# Recognition of Heat Shock Protein 70 by a Minibinder

A site built from β-strands poses two chemical problems at once: exposed backbone groups need hydrogen-bond partners, while the nonpolar side chains beside them need shelter from water. A 75-residue minibinder faced both on a segment of eukaryotic heat shock protein 70.

Target sequence: MSDHGEGPVIGIDLGMTYSCVAVWQHDHIVIIVNDQGMRTTPSYVAFTHIERLVGDAAKNQAARNPANSISDAKRLIGRRFSDPLVQSDINLWPFKIIEGPGDKPMIIVDYKGEEKHFSAEETSSMVLRMMREIAEAYLGTTVKNAVVTVPAYFNDSQRSEDGARAWDRP

Starting binder sequence: MSEEELKELLKKALPDVSDDVIEQFVKIISAMGKRLGYNFTEVLKVYKGEDEWSLYFLVSSKDGVGVAEPKIKKL

Predicted structure:
Amino acid sequence: MSDHGEGPVIGIDLGMTYSCVAVWQHDHIVIIVNDQGMRTTPSYVAFTHIERLVGDAAKNQAARNPANSISDAKRLIGRRFSDPLVQSDINLWPFKIIEGPGDKPMIIVDYKGEEKHFSAEETSSMVLRMMREIAEAYLGTTVKNAVVTVPAYFNDSQRSEDGARAWDRP
Amino acid sequence: MSEEELKELLKKALPDVSDDVIEQFVKIISAMGKRLGYNFTEVLKVYKGEDEWSLYFLVSSKDGVGVAEPKIKKL
């Protein structure tokens, strides 16, 4: 039995605020609900004295843990810390960003009483892993392949975000 | 760009992947555009990494012309 490169392919809309996962099944796209029965999952990662939280759990405690609740971090991917747009963005965020090696922006959190440094890529990977797990739970098998997307960019007037999620039906 | 054109591009990029999985990639990418209200018009660039292919598409919509970057990932 060979399943290398075989099996279900999932589509993950790894959004700035919410993420969604779907699978092609029976000639249509099926949107997979998370363990809370929701078709979207907050793109949040949070760190506490006890544990790391992702998704709904992370968002639900973000107001009382703002410095260690990470959202919107995808804006940092591929950027330098010294980038004027990064410097503007970090002024708006309650979590701390510092310069890492190679002028890479690094997110600083308190996790289980210790200072931890994460790249934006690492935090996005935590959300991606949760979306994979949601799909694997639904499908009852491991998932080896995905299409991962973000909303398309158009000219400046094109940044209407609420109705443009790939897998969320209006 | 047609689904058949996308299929052939993906077969070239992922030669060890079955036609069934390639077809699923095609269907998911196409469904994505439909739900977001844009059309993929041409491939601008393909970046091939170790576990990931980035496809840069020129897209069109009622709001104009733009760029989308779906990524095919080996998980």

All structures and outcomes here were computed, not measured, with each effect judged by comparing predicted interfaces.

Initially, the binder's second helix lay across target V9, I10, W24 and V147. Its third and fourth strands and its tail made backbone hydrogen bonds with target Y153, V148, A146 and K144. Each variant was made by substitution in the running best binder and compared with it.

## 1. A68→W

With A68→W, the binder's predicted engagement with the target was greatly enhanced. Alanine, on the third strand, had touched only target A152. Tryptophan kept that contact, reached target T149 and hydrogen-bonded to the backbone of target V150. The indole probably suited this spot by combining a broad nonpolar face with a hydrogen-bond donor. Elsewhere, binder I28 gained contact with target W24, and binder D63 with target F154. This variant became the running best.

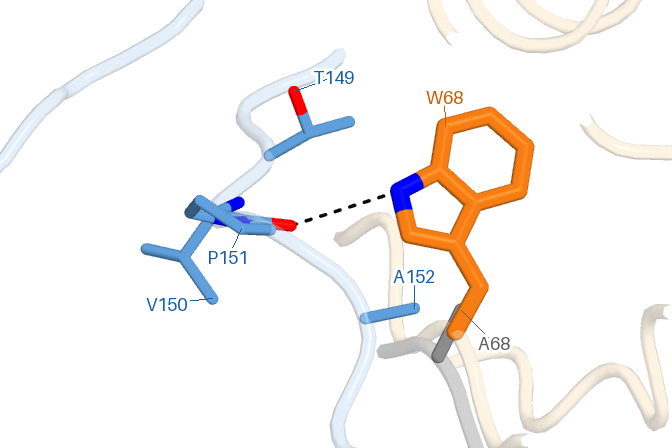
A68→W, with the old side chain in gray, the new one in orange, and target T149, V150, P151 and A152 in blue. Only one of the repeated predictions is pictured each time, with dashes for its possible hydrogen bonds; the text goes by what most predictions agree on, which may be fewer bonds.

## 2. D63→H

D63→H left the computed affinity about the same. Aspartate and histidine both rested against target F154 from a binder loop, suggesting that this contact did not require a negative charge. Binder I28 lost its contact with target V9 at no evident cost. D63 was retained.

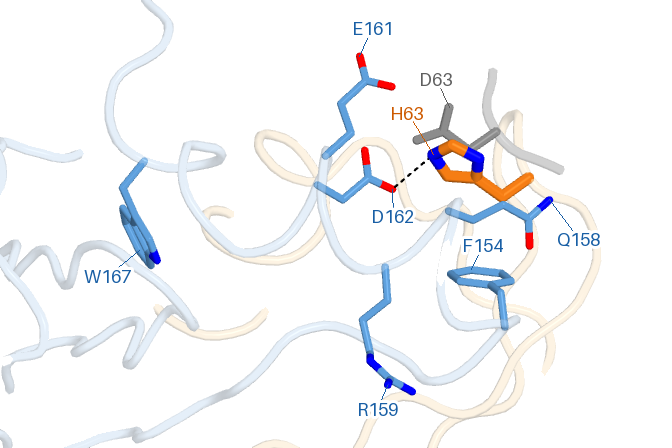
D63→H, shown with target F154, Q158, R159, E161, D162 and W167.

## 3. K27→I

K27→I appeared to have little effect on modelled binding. Either side chain leaned from the second helix onto target W24, so the methylene groups of lysine may already have supplied enough nonpolar surface. Binder I28 also lost contact with target V9 and I10. The substitution was not kept.

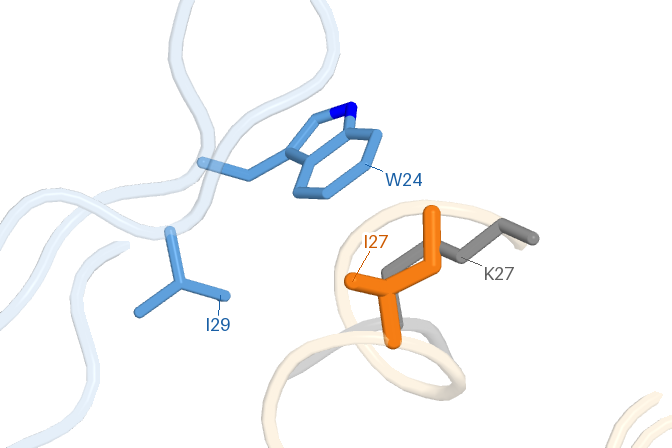
K27→I beside target W24 and I29.

## 4. W68→H

With W68→H, the binder ranked far below the running best in the predictions. Histidine still touched target T149 but gave up target A152 and the hydrogen bond to the V150 backbone. Although it too is aromatic and can donate a hydrogen bond, its smaller ring probably could not span the same groups. A new contact between binder R35 and target I31 did not compensate, and W68 stayed.

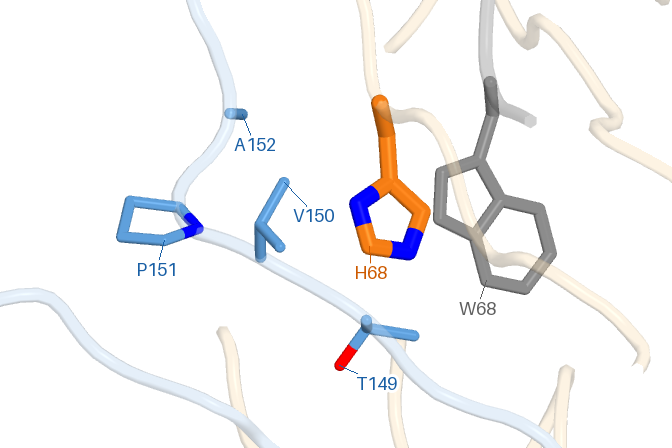
W68→H with target T149, V150, P151 and A152.

## 5. Q24→N and P70→L

The sequence containing Q24→N and P70→L was predicted to bind much more loosely. In the second helix, asparagine stayed against target V9 but lost glutamine's hydrogen bond to that residue's backbone, plausibly because it is one methylene shorter. Binder I28 also lost target I10.

In the binder's loop, leucine settled against target V147 and T149, which proline had only grazed, though removing proline may have loosened the backbone. The two effects could not be separated, and neither substitution was kept.

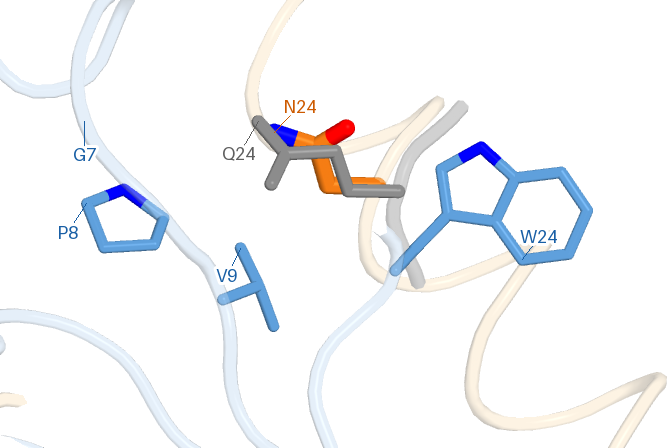
Q24→N with target G7, P8, V9 and W24.

## 6. S61→Y and V67→I

Together, S61→Y and V67→I were roughly neutral for predicted binding. Tyrosine kept the loop's contact with target F154 and added target S160, while binder D63 lost its own contact with that phenylalanine. On the third strand, isoleucine preserved valine's hydrogen bond to target Y153, a link between backbones that involves neither side chain directly. The running best was unchanged.

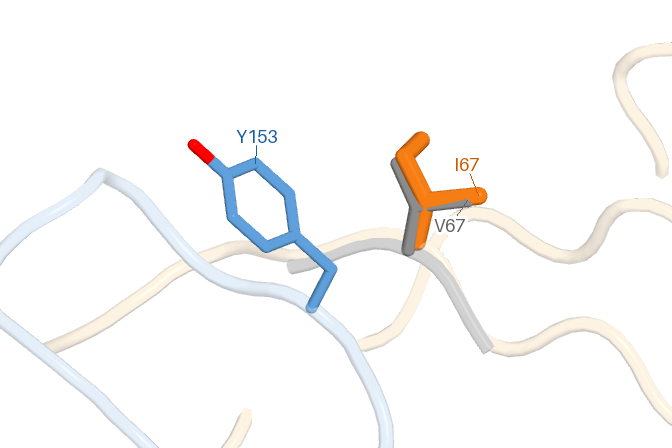
V67→I next to target Y153.

## 7. I72→E

When the binder took on I72→E, its modelled engagement was severely impaired. Isoleucine, on the fourth strand, had only brushed target A146 and V147. Glutamate found no lasting contact, and the binder adopted a different pose. Such light contacts did not explain so large a loss. Isoleucine may have supported the binder's own fold, or a carboxylate may have been costly in nonpolar surroundings. I72 was retained.

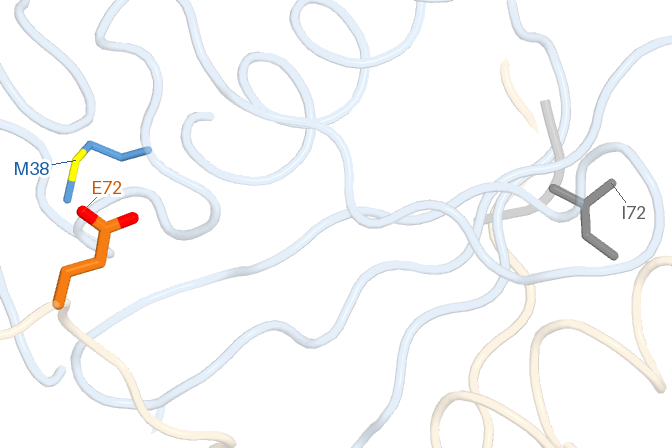
I72→E with target M38, the old binder superimposed on the new pose.

## 8. G66→I and W68→T

G66→I with W68→T sharply lowered the predicted affinity. Glycine had lightly touched target Y153 and F154, and tryptophan had engaged target T149, V150 and A152. Neither replacement on the third strand held a stable contact. The pose shifted, binder Y38 lost its hydrogen bond to the backbone of target A152, and binder Y38 and S61 both left target F154.

Loss of the indole was a plausible cause, given the histidine result, but added bulk at position 66 could have contributed. Both substitutions were discarded.

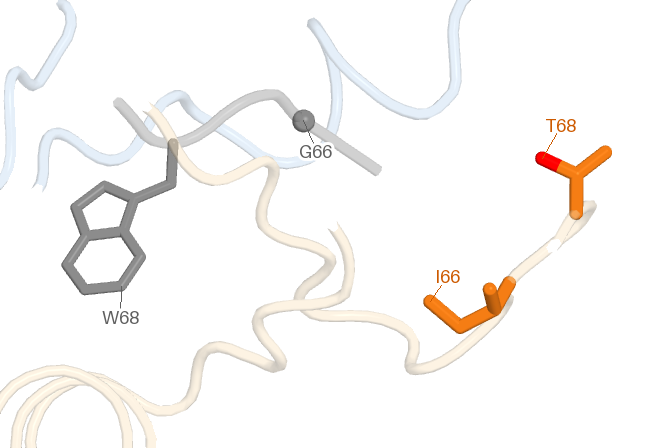
G66→I and W68→T, with the old binder overlaid on the new pose.

## 9. I28→N and P70→L

I28→N with P70→L appeared to impair predicted binding greatly. From the second helix, I28 had contacted target V9, I10, V23, W24 and V147, whereas P70 had only skimmed the target strand around V148. The variant could not be placed reliably, so its contacts were unknown.

An amide would be expected to fit poorly in that hydrophobic cluster. However, P70→L had now appeared in two much poorer variants and could also have been responsible. Neither substitution was carried forward.

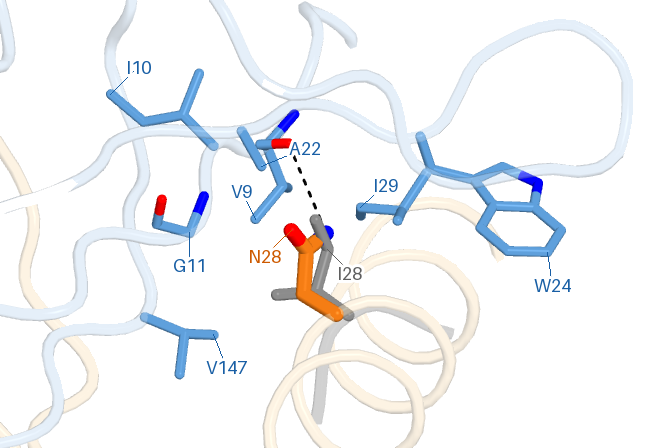
I28→N with target V9, I10, G11, A22, W24, I29 and V147.

## 10. E69→K

With E69→K, the binder's computed standing was about level with the running best. Glutamate in this loop made marginal contact with target V148, and lysine made similarly faint contact with target V148 and T149. Tolerance of a charge reversal suggested that the position had no important electrostatic partner. E69 remained.

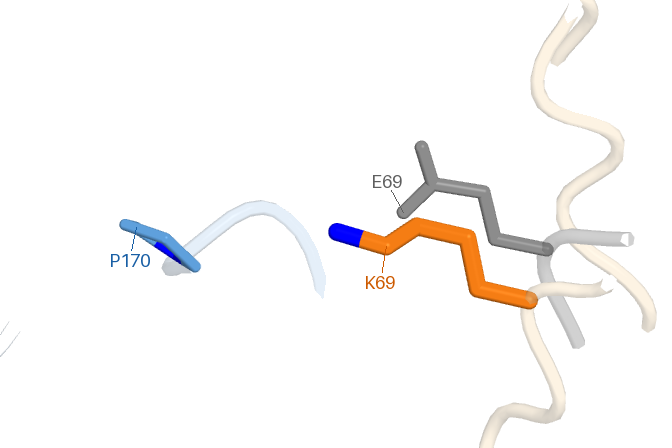
E69→K, shown with target P170.

## 11. K74→R

The sequence containing K74→R was predicted to bind more tightly. Lysine, on the fourth strand, had scarcely reached target K144 and N145, whereas arginine hydrogen-bonded to N145. Since the charge was conserved, the gain probably came from the reach and multiple donors of the guanidinium group. This variant, carrying W68 and R74, became the running best.

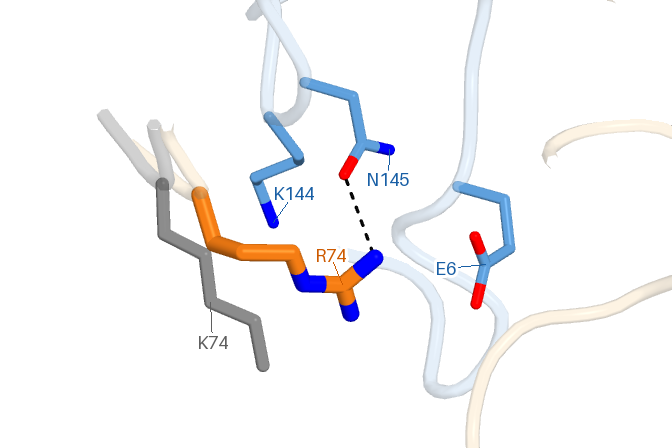
K74→R with target E6, K144 and N145.

## 12. W68→N

W68→N was strongly unfavorable for modelled binding. In the running best, tryptophan lay against target T149 and A152 and hydrogen-bonded to both T149 and the V150 backbone. Asparagine maintained no contact, and the binder sat differently on the target. A hydrogen-bond donor without the indole's size was apparently insufficient, and W68 was kept.

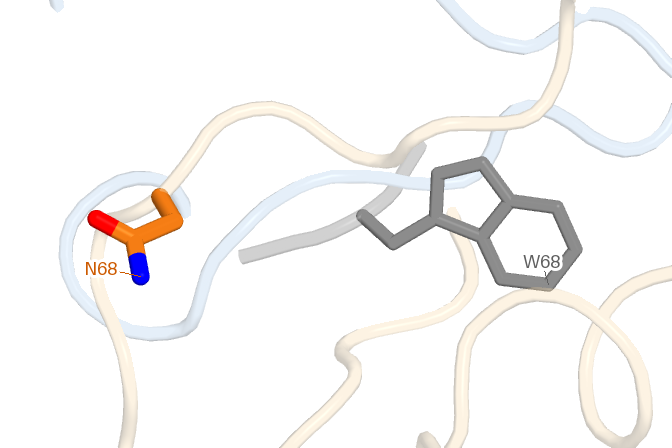
W68→N, with the old binder superimposed on the new pose.

## 13. W68→L

On taking W68→L, the binder was expected to engage the target far less well. Leucine retained target A152 but lost the contact with T149 and both hydrogen bonds. Binder Y38 also lost its bond to the backbone of target A152, and binder I28 parted from target V23 and W24. Hydrophobicity alone did not seem to replace a large, flat ring bearing a donor. The running best stood.

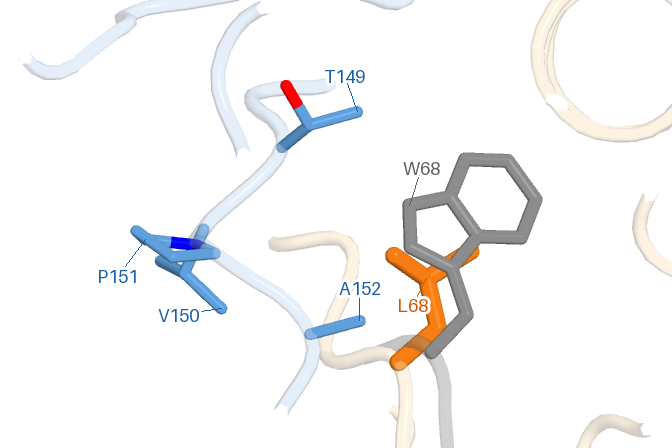
W68→L with target T149, V150, P151 and A152.

## 14. D63→E

D63→E kept the predicted affinity essentially unchanged. The longer acid touched target F154 just as aspartate and histidine had, again suggesting a permissive loop position. Binder S18 gained a hydrogen bond to target E6, while binder K73 lost contact with target L128. These changes were perhaps minor or offsetting, and the substitution was not adopted.

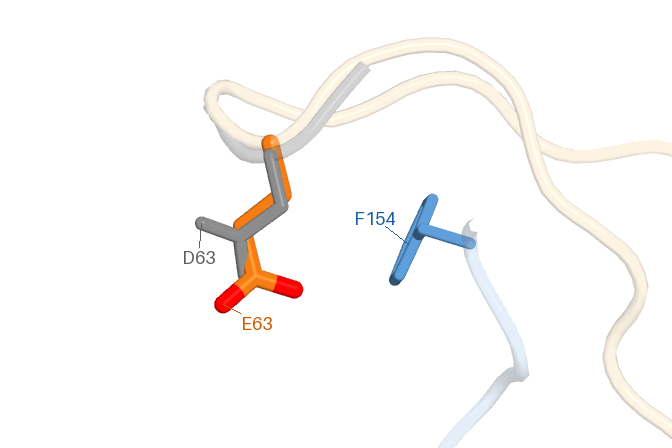
D63→E with target F154, the old binder overlaid on the new pose.

## 15. I29→V

I29→V appeared to weaken binding in the predictions. Both residues reached from the second helix to target V147, so no lost partner accounted for the result. With one carbon fewer, valine may have filled the space less snugly. Binder I29 was retained.

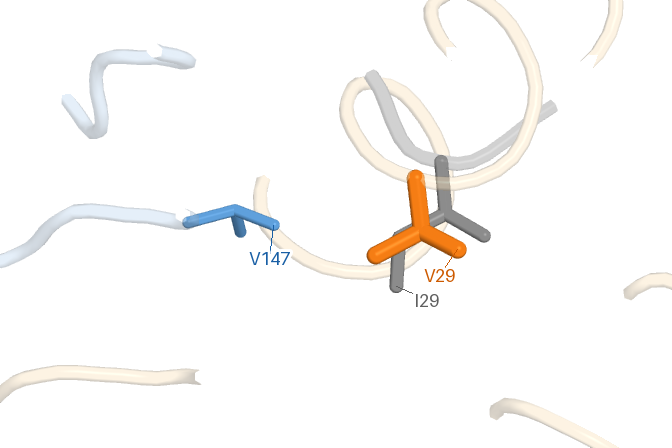
Binder I29→V beside target V147.

## 16. M32→F and L36→K

With M32→F and L36→K, both in the second helix, the binder was predicted to rank above the running best. Like methionine, phenylalanine covered target G11, I12, D13 and T149, but it exchanged target V147 for A22. Leucine had hardly touched target D13, whereas lysine formed a salt bridge with it.

Elsewhere, binder I28 traded target V23 and W24 for G11, binder P70 gained target T149, and binder K73 lost target L128. A flat ring over glycine and a complementary charge were both plausible benefits, but neither was tested alone. The pair joined W68 and R74 in the new running best.

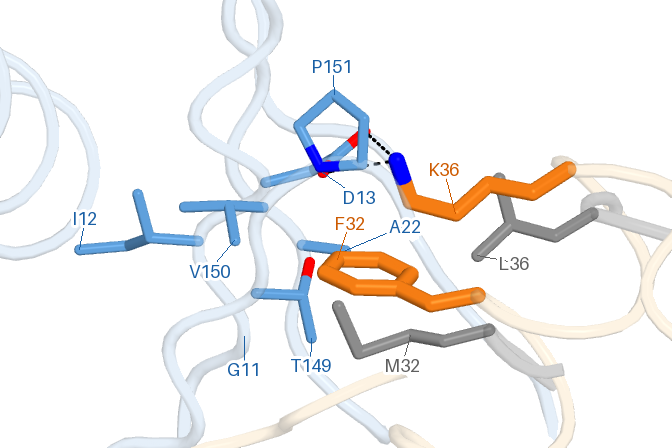
M32→F and L36→K with target G11, I12, D13, A22, T149, V150 and P151.

## 17. V59→I and K71→Q

The sequence containing V59→I and K71→Q bound with about the same computed tightness. On the second strand, isoleucine added target A152 to valine's contact with target F154. On the fourth, glutamine preserved lysine's backbone hydrogen bond with target V148. The extra contact brought no evident net benefit, and neither substitution was kept.

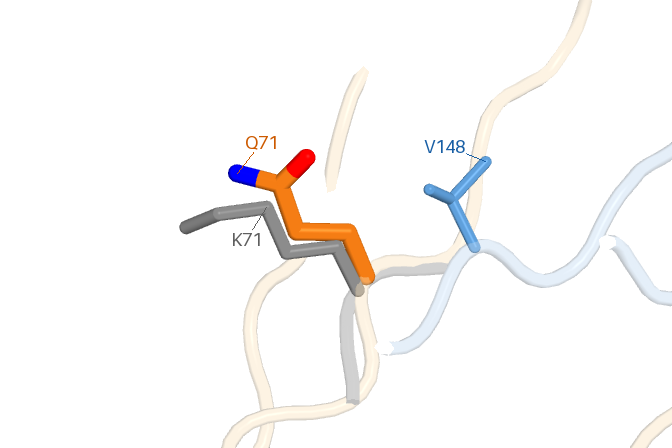
K71→Q next to target V148.

## 18. K71→V

K71→V was approximately neutral for predicted binding. The hydrogen bond with target V148 persisted, as it had with glutamine, suggesting that this position worked mainly through its backbone. New contacts of binder F25 with target A146 and binder I72 with target V147 gave no clear advantage. K71 stayed.

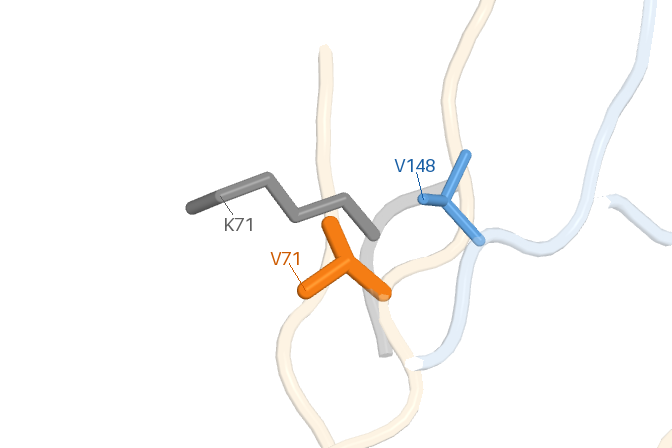
K71→V next to target V148.

## What the predictions favored

The best design overall was variant 16, which carried M32→F, L36→K, A68→W and K74→R. It ranked far above the starting binder, and its interface was predicted with confidence.

Final binder sequence: MSEEELKELLKKALPDVSDDVIEQFVKIISAFGKRKGYNFTEVLKVYKGEDEWSLYFLVSSKDGVGVWEPKIKRL

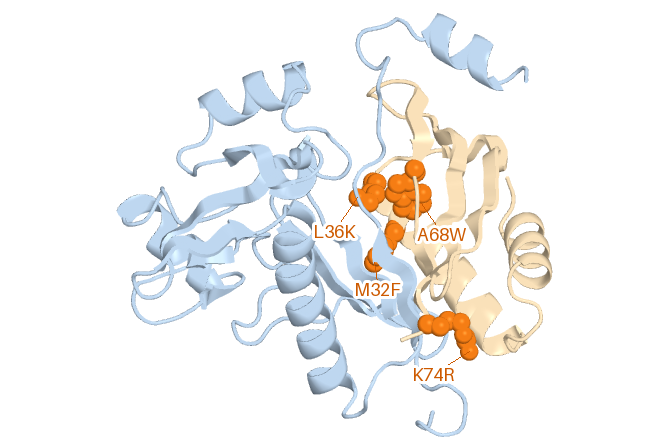
The final complex, with the target in pale blue, the binder in pale orange and the side chains that differ from the start as orange spheres.

The clearest preference was for tryptophan at binder position 68, covering target T149 and A152 and bonding to the V150 backbone. Alanine, histidine, asparagine and leucine all fared far worse there, as did threonine alongside G66→I. The predictions also favored arginine at position 74, within reach of target N145.

On the second helix, they favored isoleucine over valine at position 29, and the combination of aromatic F32 over target G11 with cationic K36 beside target D13. Binder Q24, I28, G66 and P70 seemed prudent to preserve, although each was changed only as part of a pair.

Binder positions 67, 71, 73 and 75 supplied backbone hydrogen bonds, and the two that were varied, 67 and 71, accepted other side chains. Positions 27, 59, 61, 63 and 69 likewise tolerated the substitutions tried, without gain. The predictions argued against shrinking the side chains at positions 68 and 29, and against an acid at position 72, even though its isoleucine scarcely met the target.